User: The target is crystal protein ET79 from Pseudomonas: MAARSVDVYFENYLNYSLSLKQDSLKLDHGIWDIYPPQKIVQADSGTPGKGHWKTESDGFATGTEGSCTYAFYDAAADQICYVNVHWDDPYAGSNEYDITTDSVNAKVSYSGGDGDNASVTFKIEPR

The starting binder is a nanobody: QVQLVESGGGLVQAGDSLRLSCAASGRTISDYPMGWFRQALGKEREFVAVINWDSDFSYYTDSVKGRFTISRDNAKNTVYLQMNSLKPEDTAVYYCARSQWKKGKIGLKPKRYEYWGQGTQVTVSS

In silico complex, binder last:
């Protein structure tokens, strides 16, 4: 039983699949329970492609914090673009989350993520 | 002066594998994204695969995902395309290309690529 854990859910509303960028997986604190999938499929008829991963604290008086990056091809821009995801559930203090993209044609957001054993949902969708 | 020379093409049967090589001379490719394109008879040149300068990312056109693998060996100034489970629709002249931008953004359209090889023919019979 971990003192801190984060279930990360990802919803991909784009008409592009997301591919995990090689060597982007980073854990500043904790351990992986469930690794990010290599691919998060594109949306289908309004249903988003879904991904899920989980990290948890490893040991005494510590939290869990990590990041990963997915890539997709933004055909309108003719550019491989990245979406960067960061989660932090510290032993002391408030949970923090961040998601960014360099695609001008996509927008990103997150919701949830409160608590010691948090569930956060990140989302990417057409702008 | 830079030259890109593809090799490894040939005539094979459906289901076979081939490995294409692209050797660069005159200039290094180590700081550039590298791509493979193909052109079937009567068709426009189309994107197949790209690999980033440091190999941290590769991207494939949908019709080859799971069958083709792009890789690079910067020490040998060479890029590879491993083609498995070949289909007749893979028949084309395959071209290696170097991105126009050193460590730059990756585009998939031919206009993003400055140097091109002369191509190698891959023919897949049914």
């Amino acid at each position: 039983m971990a003192a801190r854990s984060v279930d990360v859910y990802f919803e991909n509303y784009l008409n592009y699949s997301l591919s995990l960028k090689q060597d982007s997986l980073k854990l500043d604190h904790g351990i992986w329970d469930i690794y990010p999938p290599q691919k998060i499929v594109q949306a289908d008829s309004g249903t988003p492609g879904k991904g899920h991963w989980k990290t948890e604290s490893d040991g005494f008086a510590t939290g869990t914090e990590g990041s990963c990056t997915y890539a997709f091809y933004d055909a309108a821009a003719d550019q491989i673009c990245y979406v960067n995801v960061h989660w932090d559930d510290p032993y002391a203090g408030s949970n923090e989350y961040d998601i960014t993209t360099d695609s001008v044609n996509a927008k990103v957001s997150y919701s949830g993520g409160d608590g010691d054993n948090a569930s956060v949902t990140f989302k990417i969708e057409p702008r | 002066q830079v030259q890109l020379v593809e090799s490894g093409g040939g005539l094979v049967q459906a289901g076979d594998s081939l490995r294409l090589s692209c050797a660069a001379s005159g200039r290094t490719i180590s700081d550039y994204p590298m791509g493979w394109f193909r052109q079937a008879l009567g068709k426009e040149r189309e994107f197949v695969a790209v690999i980033n300068w440091d190999s941290d990312f590769s991207y494939y056109t949908d019709s080859v995902k799971g069958r083709f693998t792009i890789s690079r060996d910067n020490a040998k100034n060479t890029v590879y395309l491993q083609m498995n489970s070949l289909k007749p629709e893979d028949t084309a002249v395959y071209y290696c290309a170097r991105s126009q931008w050193k460590k730059g953004k990756i585009g998939l359209k031919p206009k993003r690529y400055e140097y091109w090889g002369q191509g190698t023919q891959v023919t897949v019979s049914s």

Where do they meet?

Model: The site comprises target strand residues S19, A71, F72, Y73, D78, Q79, I80 and Y82, plus loop residues K21 and A77. Numbering is sequential along each chain, not an antibody scheme.

In the binder's CDR2, D56 pairs with target K21, while F57 and Y59 cover target A71, Y73 and I80. CDR3 runs along target D78 to I80, making backbone hydrogen bonds. All structures and binding outcomes here are computational estimates, not measurements.

User: The first trial is D56G/Y59W in the binder. Is it an upgrade or a downgrade?

Model: A predicted upgrade, so it becomes the parent, the design that further mutations build on. Y59 touches target Y73 and I80, and the larger W59 also reaches S19, A71 and F72. G56 gives up a salt bridge to target K21 and a backbone hydrogen bond to Q22. Broader aromatic packing may outweigh those losses, but neither mutation is tested alone.

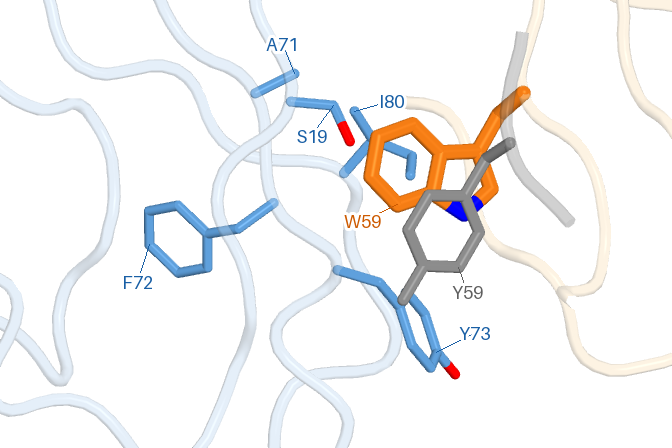
Y59W beside target S19, A71, F72, Y73 and I80, with the old side chain gray, the new one orange and target residues blue. Each close-up shows one of several predicted models, with close polar atoms joined by dashes; the text counts only contacts that most of the models share.

User: Any binding benefit from L108A?

Model: None; it is a large predicted liability. In the parent's CDR3, L108 rests against target Y73 and I80, and its backbone hydrogen-bonds to D78. The variant cannot be placed reliably on the target, plausibly because alanine is too short to cover that hydrophobic patch.

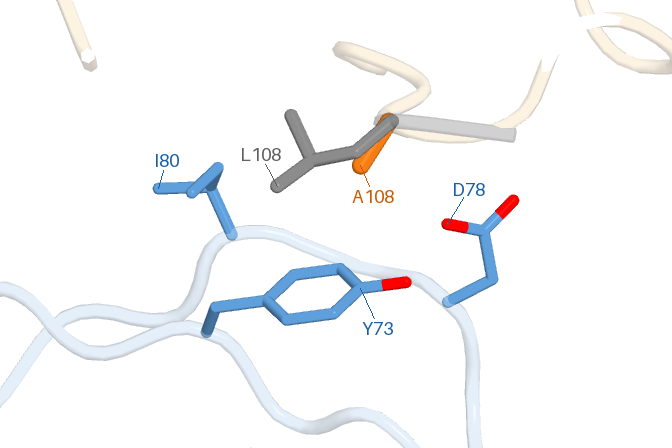
L108A overlaid on the parent's pose, with target Y73, D78 and I80.

User: Evaluate S55D: better binder, worse binder, or equivalent?

Model: A better binder by prediction, and the new parent. S55 in CDR2 has no consistent partner, whereas D55 forms a salt bridge with target K21, probably restoring the charge pairing lost with D56G. Binder R112 also gains a hydrogen bond to the backbone of target D78.

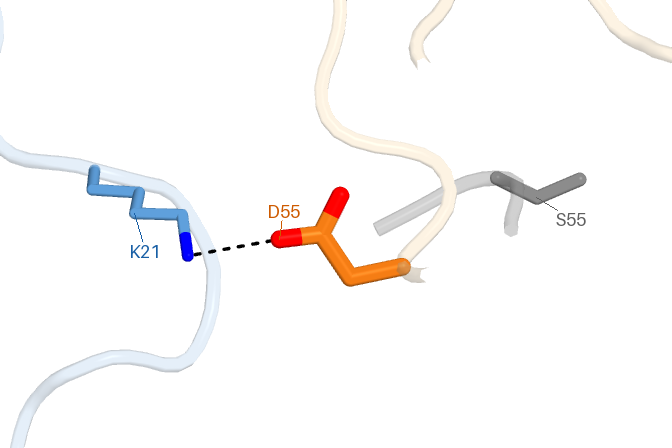
S55D with target K21, the earlier binder overlaid on the new pose.

User: Is P33A/Q100N likely to gain or lose affinity?

Model: Likely neither; predicted affinity holds, and the parent stays. Binder positions 33 in CDR1 and 100 in CDR3 make no lasting contact with the target before or after, which may be why the changes are tolerated.

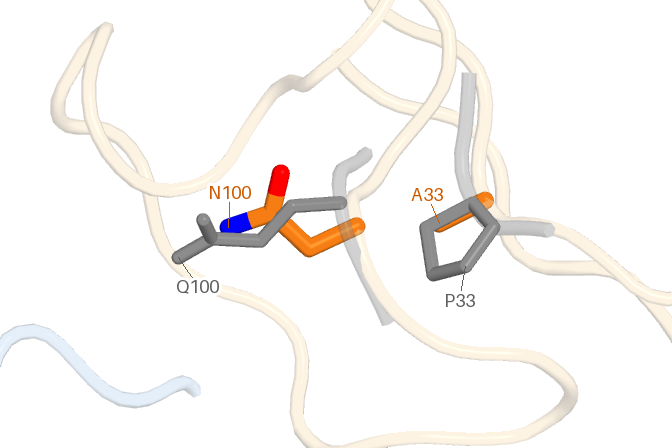
P33A/Q100N in the binder.

User: How does P33A alone change binding?

Model: It leaves predicted binding about as is and is not kept. Neither proline nor alanine engages the target. Binder R112 loses its hydrogen bond to the target D78 backbone, at no evident cost.

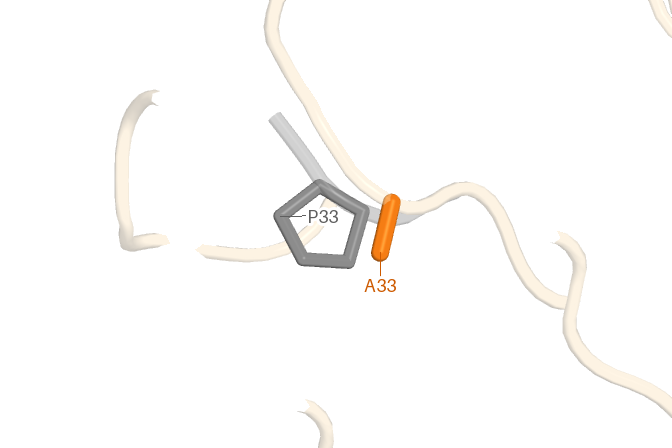
P33A in the binder.

User: Gain, loss or no change from D31N?

Model: Essentially no predicted change, so the parent stands. The mutation removes a negative charge from CDR1, at a position where neither residue has a steady target partner.

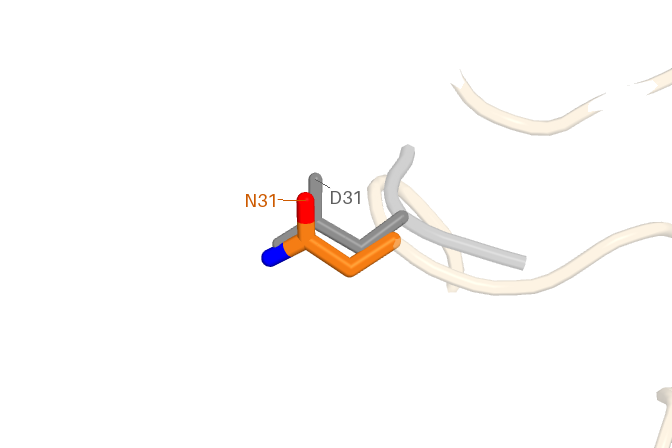
D31N in the binder.

User: Is D31N/Q100N an upgrade or a downgrade?

Model: Neither; it is modelled as a sideways move and is not adopted. Both binder positions remain polar and stay out of the interface.

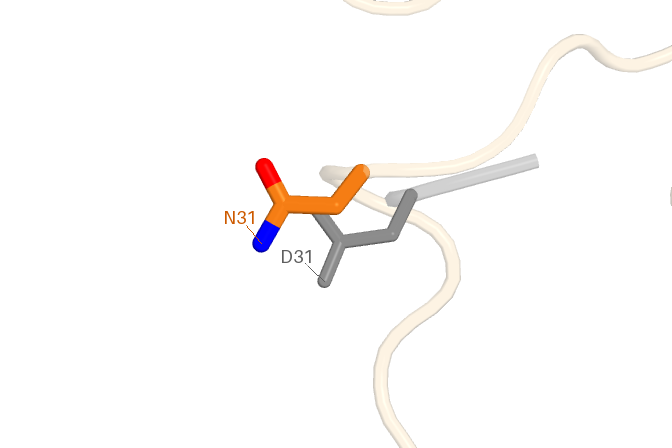
The D31N mutation of the D31N/Q100N variant.

User: Any benefit from D31N/P33A?

Model: Yes, a predicted benefit, and this becomes the parent. The contacts do not explain it: neither position engages the target before or after, and binder R112 loses its hydrogen bond to the target D78 backbone. Each mutation is neutral alone, so a joint effect on CDR1 shape is possible, though speculative.

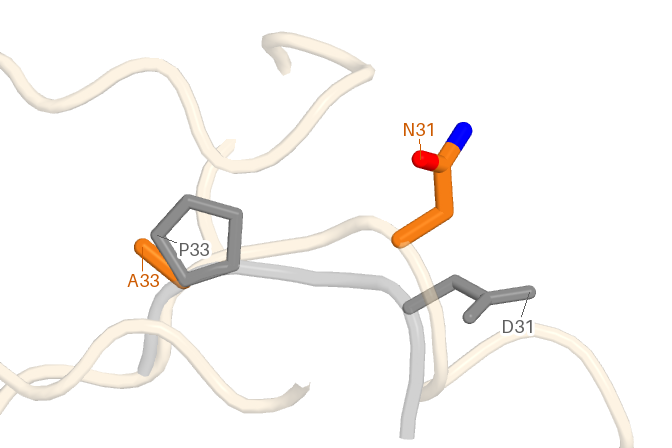
D31N/P33A, with the earlier binder overlaid on the new pose.

User: Does G107S/L108F make a better, worse or equivalent binder?

Model: A far worse one by prediction, with no dependable model of the complex. In the parent, G107 grazes target D78 and L108 sits against Y73 and I80. An added side chain and a rigid ring may crowd this stretch of CDR3, but their effects cannot be separated.

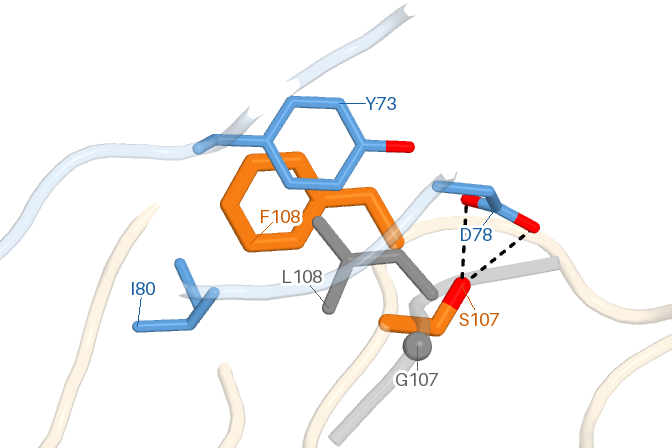
G107S/L108F with target Y73, D78 and I80.

User: Should F57Y gain or lose affinity?

Model: It is expected to lose affinity. The parent's F57, in CDR2, lies against target K21, A71, I80 and Y82. Tyrosine keeps the other contacts but loses I80, suggesting that its polar hydroxyl shifts the ring on this largely nonpolar surface.

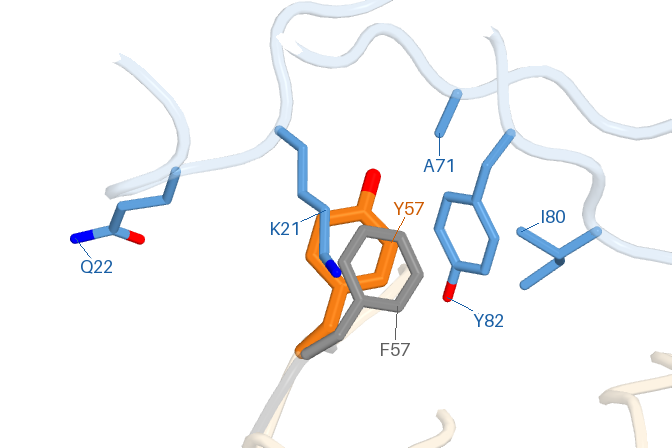
F57Y with target K21, Q22, A71, I80 and Y82.

User: What does G107L do to binding?

Model: It severely erodes predicted binding. Glycine only brushes target D78, yet with leucine no trustworthy bound arrangement emerges. Glycine's backbone freedom or small size may let neighbouring CDR3 residues settle against the target strand.

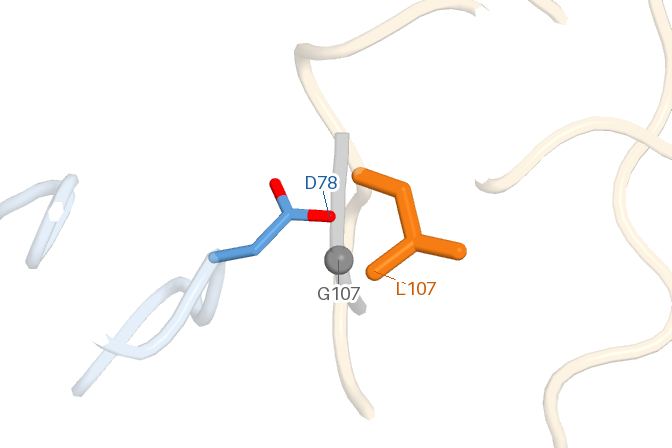
G107L with target D78.

User: Gain, loss or no change from G107H?

Model: A predicted loss, though milder than with leucine. Histidine turns a glancing contact into a hydrogen bond to the backbone of target D78, but binder R112 stops resting against that residue. The new bond may partly offset the cost of replacing glycine, so bulk alone seems an incomplete explanation.

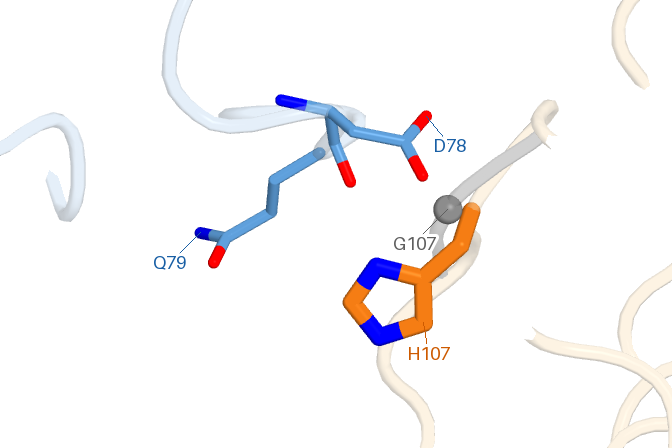
G107H with target D78 and Q79.

User: Is F57R an upgrade or a downgrade?

Model: A large predicted downgrade. Arginine keeps contact with target Y82 but loses K21, A71 and I80, and the salt bridge from binder D55 to K21 disappears. A flexible, positive side chain probably suits neither the hydrophobic patch nor the nearby lysine. A new hydrogen bond from binder R112 to the target A77 backbone does not compensate.

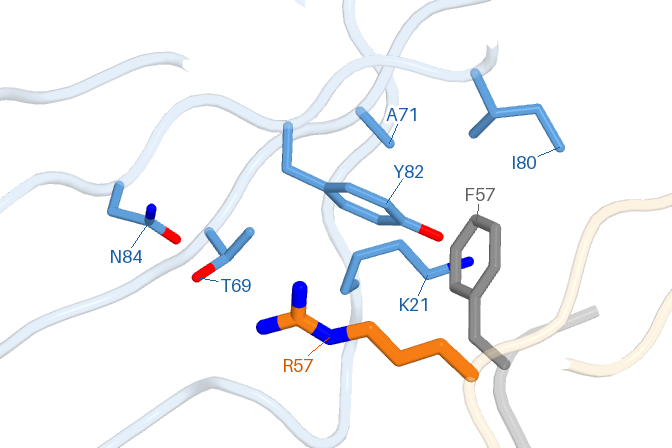
F57R with target K21, T69, A71, I80, Y82 and N84.

User: Any binding benefit from S58A/W59Y?

Model: None; the pair is a major predicted liability. Binder position 58 has no stable target contact either way. Y59 retains target Y73 and I80 but gives up A71 and F72, and binder F57 loses I80, although R112 gains a hydrogen bond to the target A77 backbone. The smaller ring is a plausible cause, but S58A could also affect CDR2.

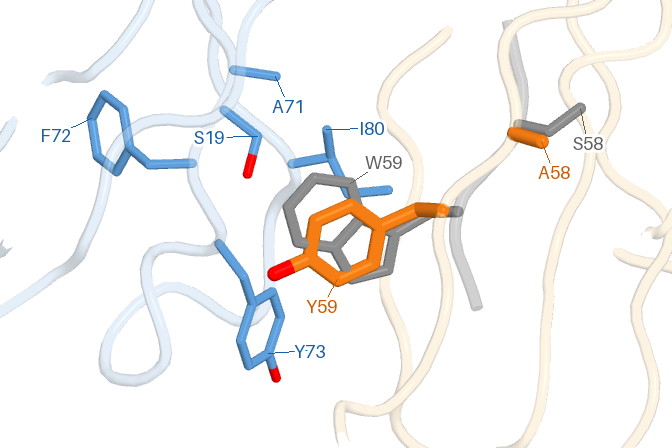
S58A/W59Y with target S19, A71, F72, Y73 and I80.

User: Evaluate D55Q/W59M: better, worse or equivalent?

Model: Far worse, as computed. Neutral glutamine loses the salt bridge to target K21, and methionine reaches Y73 and I80 but not A71 or F72. Binder F57 also loses target Y82, while R112 again bonds to the target A77 backbone. Lost charge pairing and reduced packing may both contribute.

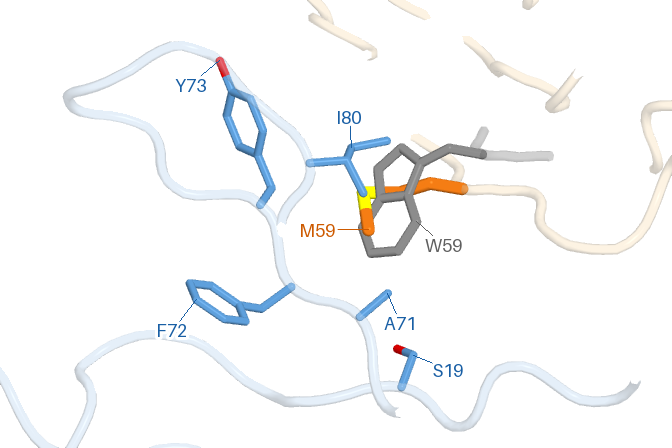
W59M with target S19, A71, F72, Y73 and I80.

User: Is K105I/L108S likely to gain or lose affinity?

Model: It is predicted to lose a great deal, and its position on the target is uncertain. The parent's K105 leans on target Q79, and L108 covers Y73 and I80. Small, polar serine probably covers that patch poorly, consistent with L108A, while the effect of K105I is unresolved.

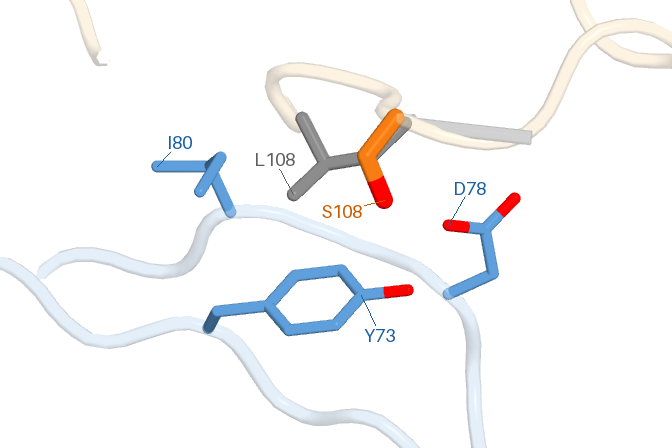
L108S overlaid on the parent's pose, with target Y73, D78 and I80.

User: How does I106N/G107S change binding?

Model: It sharply weakens predicted binding, leaving no reliable complex to inspect. The parent's I106 meets target I80 through both side-chain packing and a backbone-to-backbone hydrogen bond, while G107 skims D78. Polar asparagine may spoil the packing and serine may restrict the loop; either or both could be responsible.

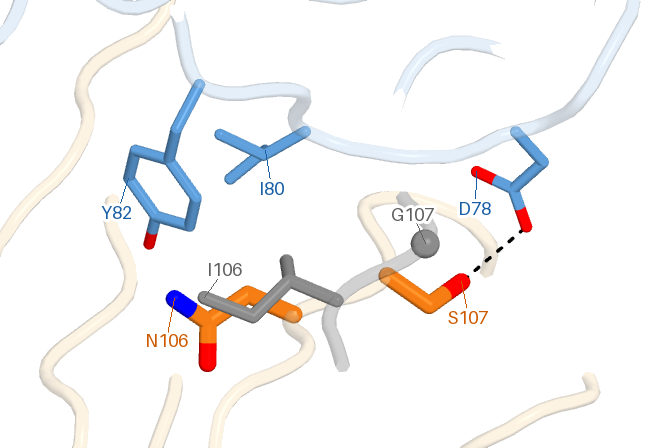
I106N/G107S with target D78, I80 and Y82.

User: Which design is best overall?

Model: The one carrying D31N/P33A/S55D/D56G/Y59W, which has a confidently modelled interface and is predicted to bind far better than the start: QVQLVESGGGLVQAGDSLRLSCAASGRTISNYAMGWFRQALGKEREFVAVINWDDGFSWYTDSVKGRFTISRDNAKNTVYLQMNSLKPEDTAVYYCARSQWKKGKIGLKPKRYEYWGQGTQVTVSS

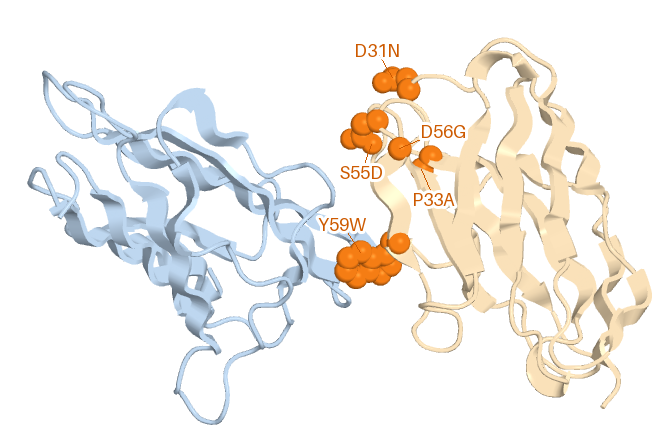
The whole final complex, with the target pale blue, the binder pale orange and side chains that differ from the start as orange spheres.

User: What does this target want from a binder?

Model: The predictions favor hydrophobic coverage around target A71, Y73 and I80, with complementary charges alongside. In CDR2, that means phenylalanine at 57, the broad ring of tryptophan at 59, and aspartate at 55 to pair with target K21. The support for W59 comes only from paired mutations.

In CDR3, they favor keeping I106, G107 and L108: aliphatic side chains flanking a glycine, with backbone hydrogen bonds to target I80 and D78. Binder K109 and R112 also engage target D78, the latter through a salt bridge, and W101 and K105 lie against target Q79, though no trial isolates their roles.

The predictions argue against a hydroxyl or positive charge at binder position 57, replacing G107, or shortening L108, and probably against a smaller residue at 59. Binder positions 31, 33 and 100 lie outside the interface and tolerate the substitutions tried, with D31N and P33A favored together.